Designing a minibinder against the Rho-GAP domain of gacZ

The target was the Rho-GAP domain of Rho GTPase-activating protein gacZ from Dictyostelium discoideum.

Target sequence: IPLEEAVKKSATLHPLIPDVIYKSIEYIREKGIQEEGIFRLSGSANAITLLKNEFDRGVNVDLYQQLDQHVVSGILKLYLRQIPETLFTQDFGEELEELRVGGNSSDAISKRIAGSIILLQRLPESNRCILHYLCNLLNAISFEPSTKMGTVNLAIVFAPTLGVSVEVMTCLISYYDEIFGIQTYNYNS

Starting minibinder sequence: SYEALFEVLAERGGPWERLSEPAREQIVRLARRRPDEARAVWERQARESPDPDVRDFARNALEALG

Predicted complex (target, then binder):
């Protein structure tokens, strides 16, 4: 279902984030932050589909009963791929392409950071909030050596999931502090 | 160096008033990491840019920086 509808129906823990996304990110932050291959490795496809369907039916799912972190990361990725419009929407194709080009030159990186800041403020509030919340987690994972998931590895996973280039996704993760700032996805802190 | 970042922010940000409050706060927070660089870039842009939106962004960002 569309993200705006999902927020209205299932955002009980954070007012801008569907519970499936919020619970998955919090679980991984607590239980998966040091897990080797998190987001790259796959959990059981049947378990992922079953739990995702329970979320879709409005069941109050307790993810802390799940012992396999790769099932939870799988649910998050599956949900993000299945929303009808990606978090970047369909309105910013030219802007995203402009951010992609230039390789890894200092000029290209500066343009990506600045352009990402500007593009994110033009997104719907829930989209921006979810990206902030997700990239906070991905940045934290990238600093945990035990995961073996650096920024490029995470970007390779999430670029197709979110419908953006690896270059832009790498920038969002690597320059999280510059792009999203310290003020935070967490309204209740 | 943050100078290129500050320059592109003004060039692409549009009028300061049209930015969301979180975006304005984030831009100021970045500038406070390198305030001399931000001031140098935005003072030049406020004075010299041919684009009135860039001048507007630069002037307001400088005021917000303090």
């Amino acid at each position: 279902i569309p993200l705006e509808e999902a927020v209205k129906k299932s955002a009980t823990l954070h007012p801008l984030i569907p519970d499936v996304i919020y619970k998955s990110i919090e679980y991984i932050r607590e239980k998966g932050i040091q897990e080797e291959g998190i987001f790259r490795l796959s959990g059981s496809a049947n378990a992922i589909t079953l739990l995702k369907n329970e979320f879709d039916r409005g069941v109050n799912v307790d993810l802390y009963q799940q012992l396999d972190q790769h099932v939870v990361s799988g649910i998050l990725k599956l949900y993000l791929r299945q929303i009808p419009e990606t978090l970047f929407t369909q309105d910013f194709g030219e802007e995203l392409e402009e951010l992609r080009v230039g390789g890894n030159s200092s000029d290209a990186i500066s343009k990506r950071i600045a352009g990402s800041i500007i593009l994110l403020q033009r997104l719907p509030e829930s989209n921006r909030c979810i990206l902030h919340y997700l990239c906070n987690l991905l940045n934290a994972i990238s600093f945990e050596p035990s995961t073996k998931m650096g920024t490029v590895n995470l970007a390779i996973v999430f670029a197709p999931t979110l419908g953006v280039s690896v270059e832009v996704m790498t920038c969002l993760i690597s320059y999280y502090d510059e792009i999203f700032g310290i003020q935070t996805y967490n309204y209740n802190s | 160096s943050y100078e290129a970042l500050f320059e592109v922010l003004a060039e692409r940000g549009g009028p300061w008033e049209r930015l969301s409050e979180p975006a304005r706060e984030q831009i100021v927070r970045l500038a406070r990491r390198r305030p001399d660089e931000a001031r140098a870039v935005w003072e030049r842009q406020a004075r010299e840019s041919p684009d009135p939106d860039v001048r507007d962004f630069a002037r307001n960002a400088l005021e917000a920086l303090g």

All structures and effects on binding described here were computed from predicted complexes, and none was measured.

1. The first candidate, S20F, was predicted to bind more weakly than the starting design. Binder Ser20, in a loop, hydrogen-bonded through its backbone to target Gln121. Phenylalanine kept that bond and packed against target Gln121 and Arg128, so the contacts did not explain the decline. The starting design remained the current lead.

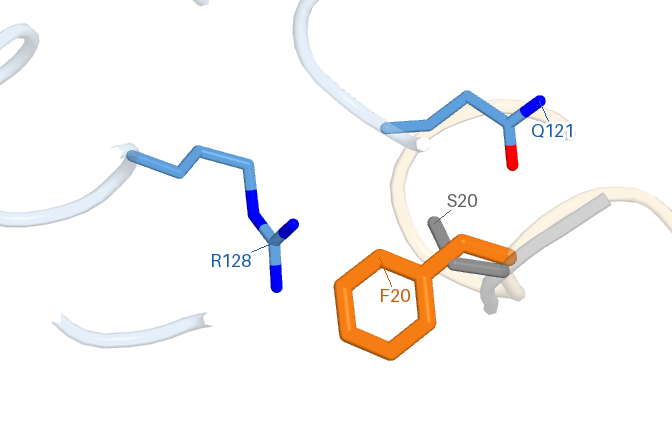
S20F beside target Gln121 and Arg128, with the old side chain gray, the new one orange and target residues blue. Dashes in these pictures mark polar contacts in a single prediction; the text follows the consensus of the predictions, so the two can differ.

2. With E25Q/R29A, in the binder's second helix, predicted affinity fell. Position 25 made no lasting target contact as either residue. Binder Arg29 had grazed target Gly181 and Ile182, which alanine no longer did. Shortening the arginine was the likelier cause, although it was not tested alone. Neither change was kept.

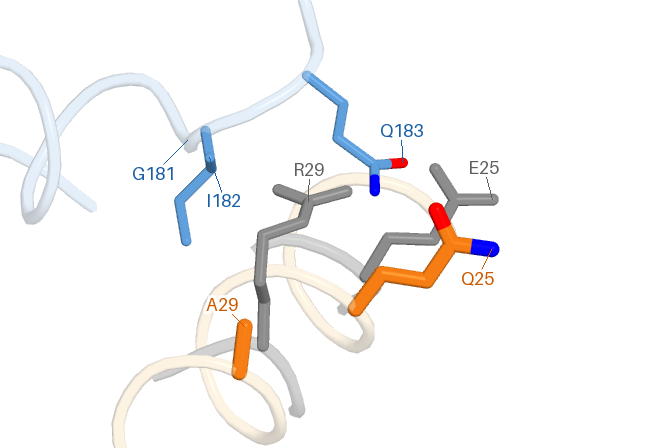
E25Q/R29A with target Gly181, Ile182 and Gln183.

3. S20H/P22H was predicted to stabilize the complex. Binder His20 retained the backbone bond to target Gln121, packed against that residue and also hydrogen-bonded to its backbone. Binder Pro22 had made no steady contact, whereas His22 lay against target Gln121 and Arg128 and hydrogen-bonded to the latter. Binder Arg29 also gained a salt bridge to target Asp177. Histidine's flat, polar ring may have suited this polar patch, though the credit could not be divided. The pair became the current lead.

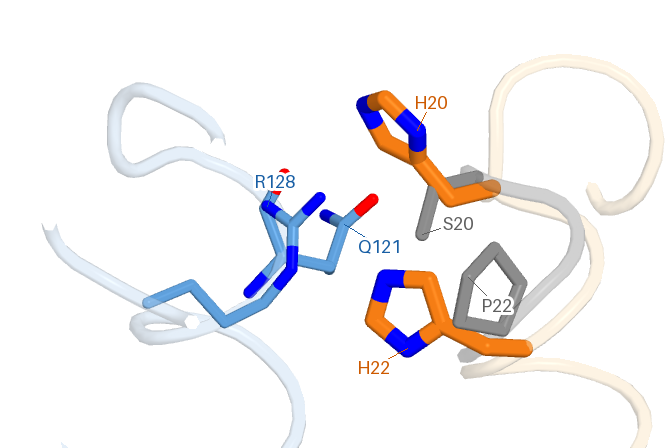
S20H/P22H with target Gln121 and Arg128.

4. A4V ranked far lower than the current lead and was dropped. Binder Ala4, in the first helix, had only brushed target Asp107 and Ser110, and with valine no reliable binding pose emerged. A larger, wholly nonpolar side chain may have been a poor neighbor for these polar residues.

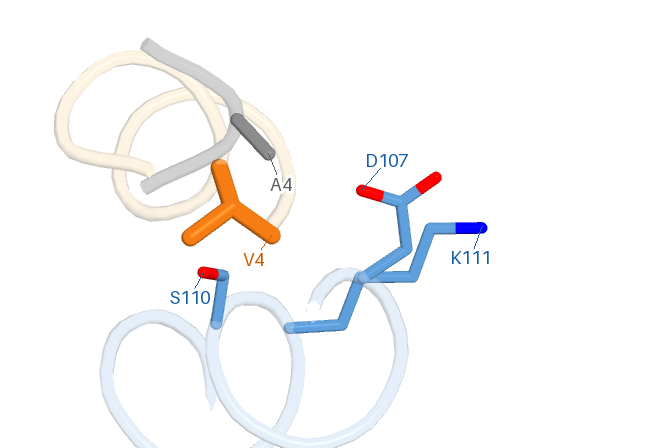
A4V laid onto the earlier design's pose, with target Asp107, Ser110 and Lys111.

5. Predicted binding was greatly reduced by S1E/L30D. Binder Glu1 kept a backbone bond to target Ser110, and binder Asp30 lay against target Glu178 as Leu30 had. This brought negative charges together, a plausible but unisolated penalty. Binder Tyr2 gained contact with target Glu178, but binder Leu9 lost its packing on target Ile117 and Ile118. The current lead stood.

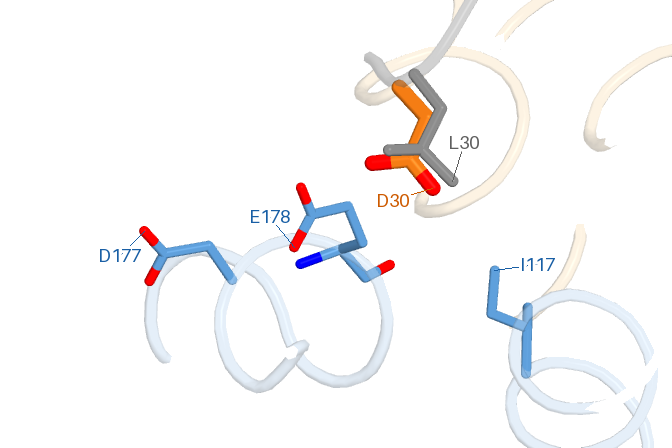
L30D with target Ile117, Asp177 and Glu178.

6. A4V/L19M was predicted to destabilize the complex severely, and was discarded. Binder Leu19, in the loop, had lightly touched target Ile118 and Gln121, but the candidate yielded no dependable pose. Because A4V alone had done the same, the effect of methionine could not be judged.

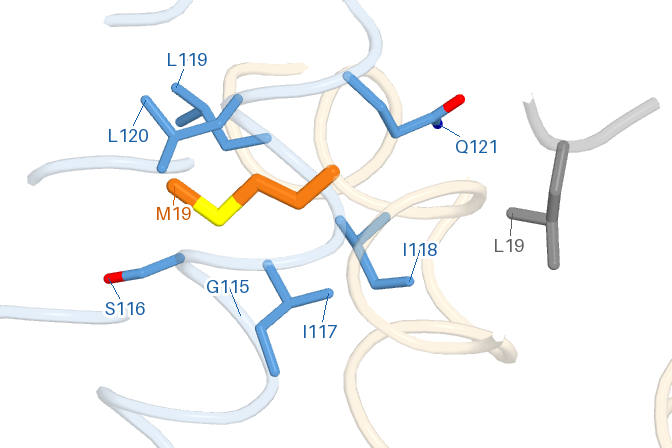
L19M laid onto the earlier design's pose, with target residues Gly115 through Gln121.

7. Predicted affinity fell sharply with Q26L/R33E. Binder Gln26 had hydrogen-bonded to the backbone of target Asp177 and Glu178, while binder Arg33 formed salt bridges with their side chains. The binder now adopted a different pose, with its Leu26 against target Gln121 and its Glu33 just reaching target Thr184. Leucine's side chain cannot hydrogen-bond and glutamate repels acids, so either change could have dislodged the helix. Both were rejected.

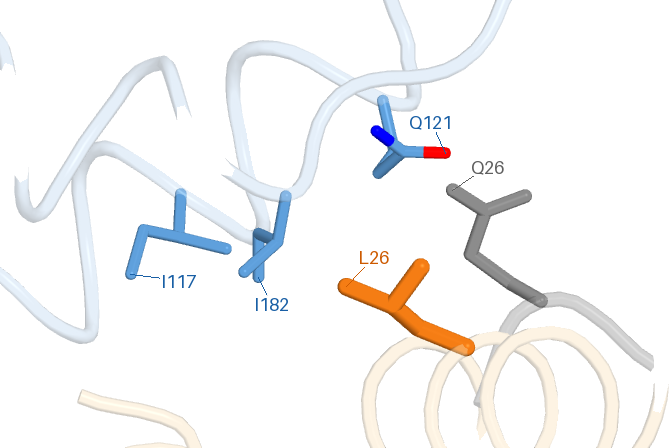
Q26L, with the old binder laid onto the new pose, near target Ile117, Gln121 and Ile182.

8. For V8W/R18H, predicted binding improved. Binder Val8 had packed on target Lys111 and Ala114. Tryptophan spread over target Asp107, Ser110 and Lys111 and hydrogen-bonded to Asp107, as its broad ring and NH group allow. Binder position 18 only skimmed target Gln121 before and after, making tryptophan the probable, though unproven, source of the gain. The candidate became the current lead despite binder Arg12 now lying near the like charge of target Lys111.

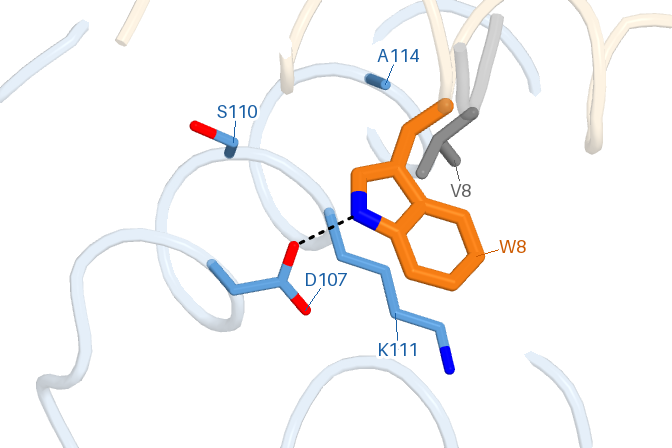
V8W with target Asp107, Ser110, Lys111 and Ala114.

9. L9K/R29E was predicted to weaken binding greatly. Binder Leu9 had rested on target Ala114, Ile117 and Ile118, while binder Arg29 only grazed target Ile182 in the current lead. No trustworthy pose was found for the candidate. Lysine on a hydrophobic patch and glutamate near target Asp177 were both plausible liabilities, and neither was carried forward.

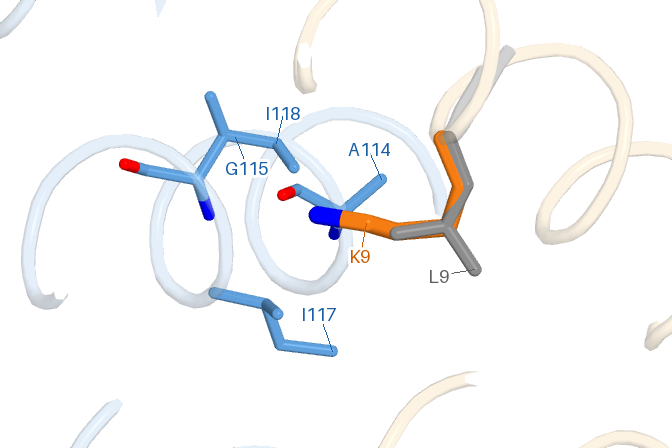
L9K laid onto the earlier design's pose, with target Ala114, Gly115, Ile117 and Ile118.

10. The candidate L30R/R33E ranked much lower. Binder Arg30 replaced leucine's packing on target Glu178 with a salt bridge and reached target Ser110, Ile113 and Ala114, but binder Glu33 lost the bridge Arg33 had made to Glu178. The pose shifted, separating binder Ser1 from target Ser106 and Ser110, and binder Leu5 from target Ile113. The new salt bridge apparently could not offset these losses, and the current lead stayed.

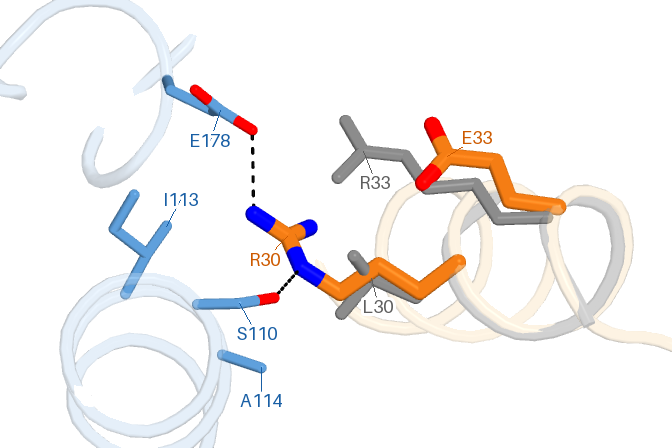
L30R/R33E, with the old binder laid onto the new pose, near target Ser110, Ile113, Ala114 and Glu178.

11. S1T/L5I brought a large fall in predicted affinity and was set aside. Binder Ser1 had made backbone bonds to target Ser106 and Ser110, and threonine kept only the latter. Binder Leu5 had packed on target Ile113 and Ala114, whereas isoleucine met Ser110 and Ile113. Both replacements branch close to the backbone, which may have spoiled the fit, although the modest contact differences hardly explained so large a drop.

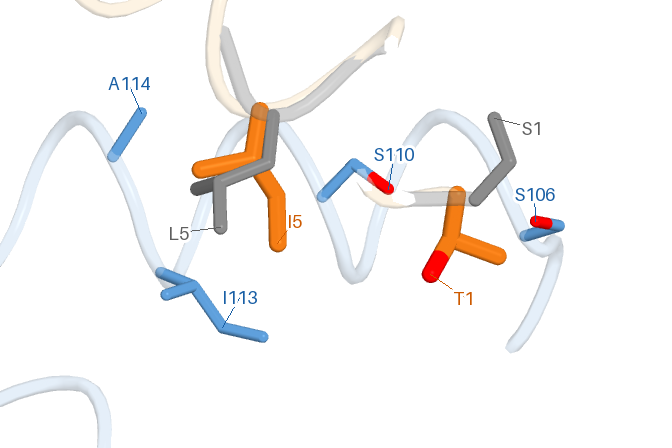
S1T/L5I with target Ser106, Ser110, Ile113 and Ala114.

12. A4T/W8D was predicted to weaken binding. Binder Asp8 lay against target Lys111 and Ala114, giving up tryptophan's hydrogen bond to target Asp107. Binder Thr4 took over that bond and packed on target Asp107, Ser110 and Lys111. Threonine is about the size of valine, yet a pose survived here, perhaps thanks to its hydroxyl or to room vacated by tryptophan. The current lead retained Ala4 and Trp8.

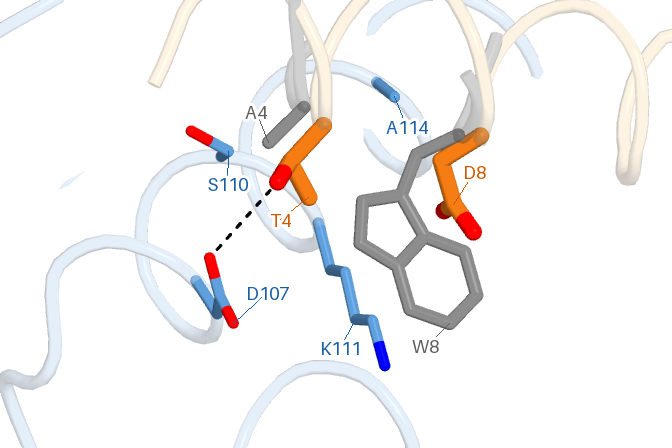
A4T/W8D with target Asp107, Ser110, Lys111 and Ala114.

13. With Q26N, predicted affinity rose. Binder Gln26 had hydrogen-bonded to the backbone of target Asp177 and Glu178, and the shorter asparagine bonded instead to that of Glu178 and Ile179. Binder Arg33 lost its salt bridge to target Glu178 but held one to Asp177. The less flexible amide probably matched the end of this target helix better, and the candidate became the current lead.

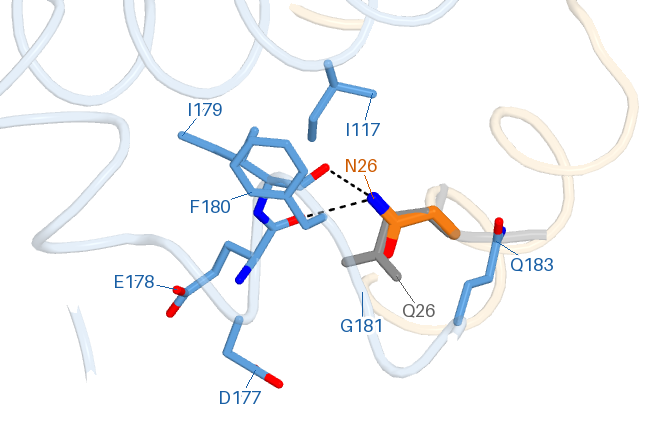
Q26N with target Ile117, Asp177 through Gly181, and Gln183.

14. H20S/R29L was predicted to destabilize the complex markedly. Binder Ser20 preserved histidine's backbone bond to target Gln121. Binder Arg29 had made a salt bridge and a hydrogen bond with target Asp177 and packed on target Gly181 and Ile182, all of which leucine lost. Binder Arg33 also switched from target Asp177 to Glu178. Losing Arg29 seemed the likelier cause, though it was not isolated. Neither change was adopted.

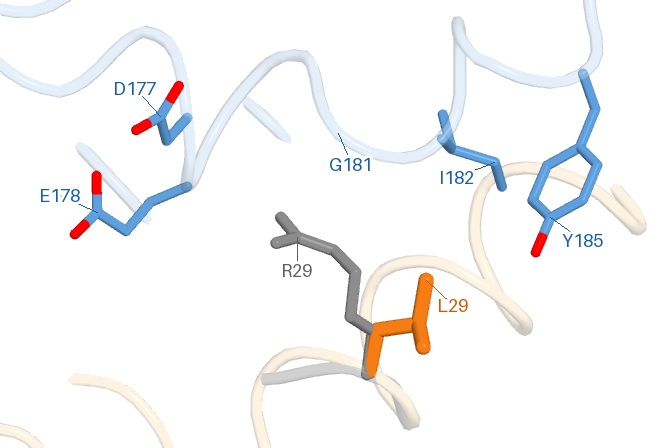
R29L with target Asp177, Glu178, Gly181, Ile182 and Tyr185.

15. I27S ranked far lower and was not kept. Binder Ile27, in the second helix, had made only marginal contact with target Ile117, yet serine left no credible pose. So light a contact did not explain the result. The isoleucine may instead have supported the binder's own hydrophobic core.

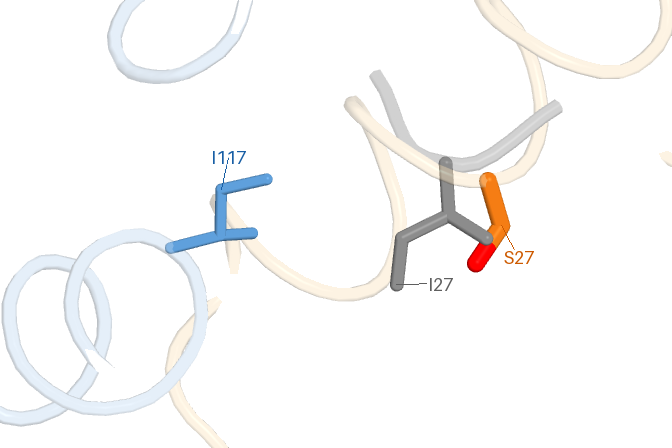
I27S laid onto the earlier design's pose, with target Ile117.

The best design was candidate 13, which carried V8W/R18H/S20H/P22H/Q26N. It ranked far higher than the starting design, and its interface was predicted with confidence.

Final sequence: SYEALFEWLAERGGPWEHLHEHARENIVRLARRRPDEARAVWERQARESPDPDVRDFARNALEALG

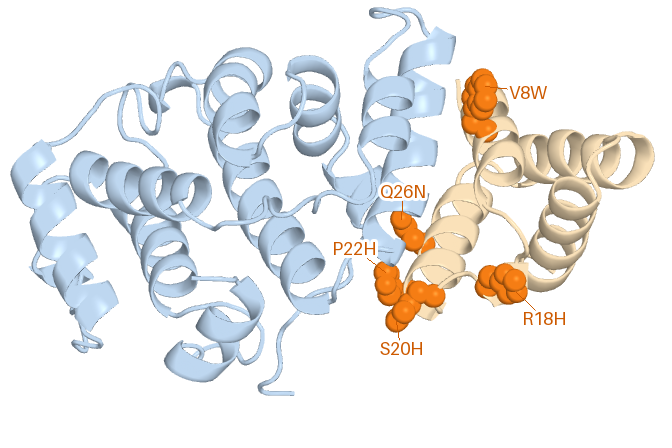
The whole final complex, with the target pale blue, the binder pale orange and side chains that differ from the start as orange spheres.

Against this target, the predictions favored a hydrophobic center flanked by well-matched polar groups. Binder Leu5 and Leu9 covered target Ile113, Ala114 and Ile117. Beside them, binder Trp8 offered a broad ring and a hydrogen-bond donor to the patch around target Asp107, while binder Ser1 held target Ser106 and Ser110 and binder Arg12 paired with target Glu98. Histidines at binder positions 20 and 22 were favored together near target Gln121 and Arg128. The target's stretch from Asp177 to Ile179 was best served by a short amide at binder position 26, leucine at 30 and arginines at 29 and 33.

The predictions disfavored valine at binder position 4, phenylalanine at 20 and serine at 27. Less certainly, because these changes came in pairs, they also argued against isoleucine at 5, a charge at 9, the loss of Trp8 or Arg29, and acidic side chains facing target Asp177 and Glu178.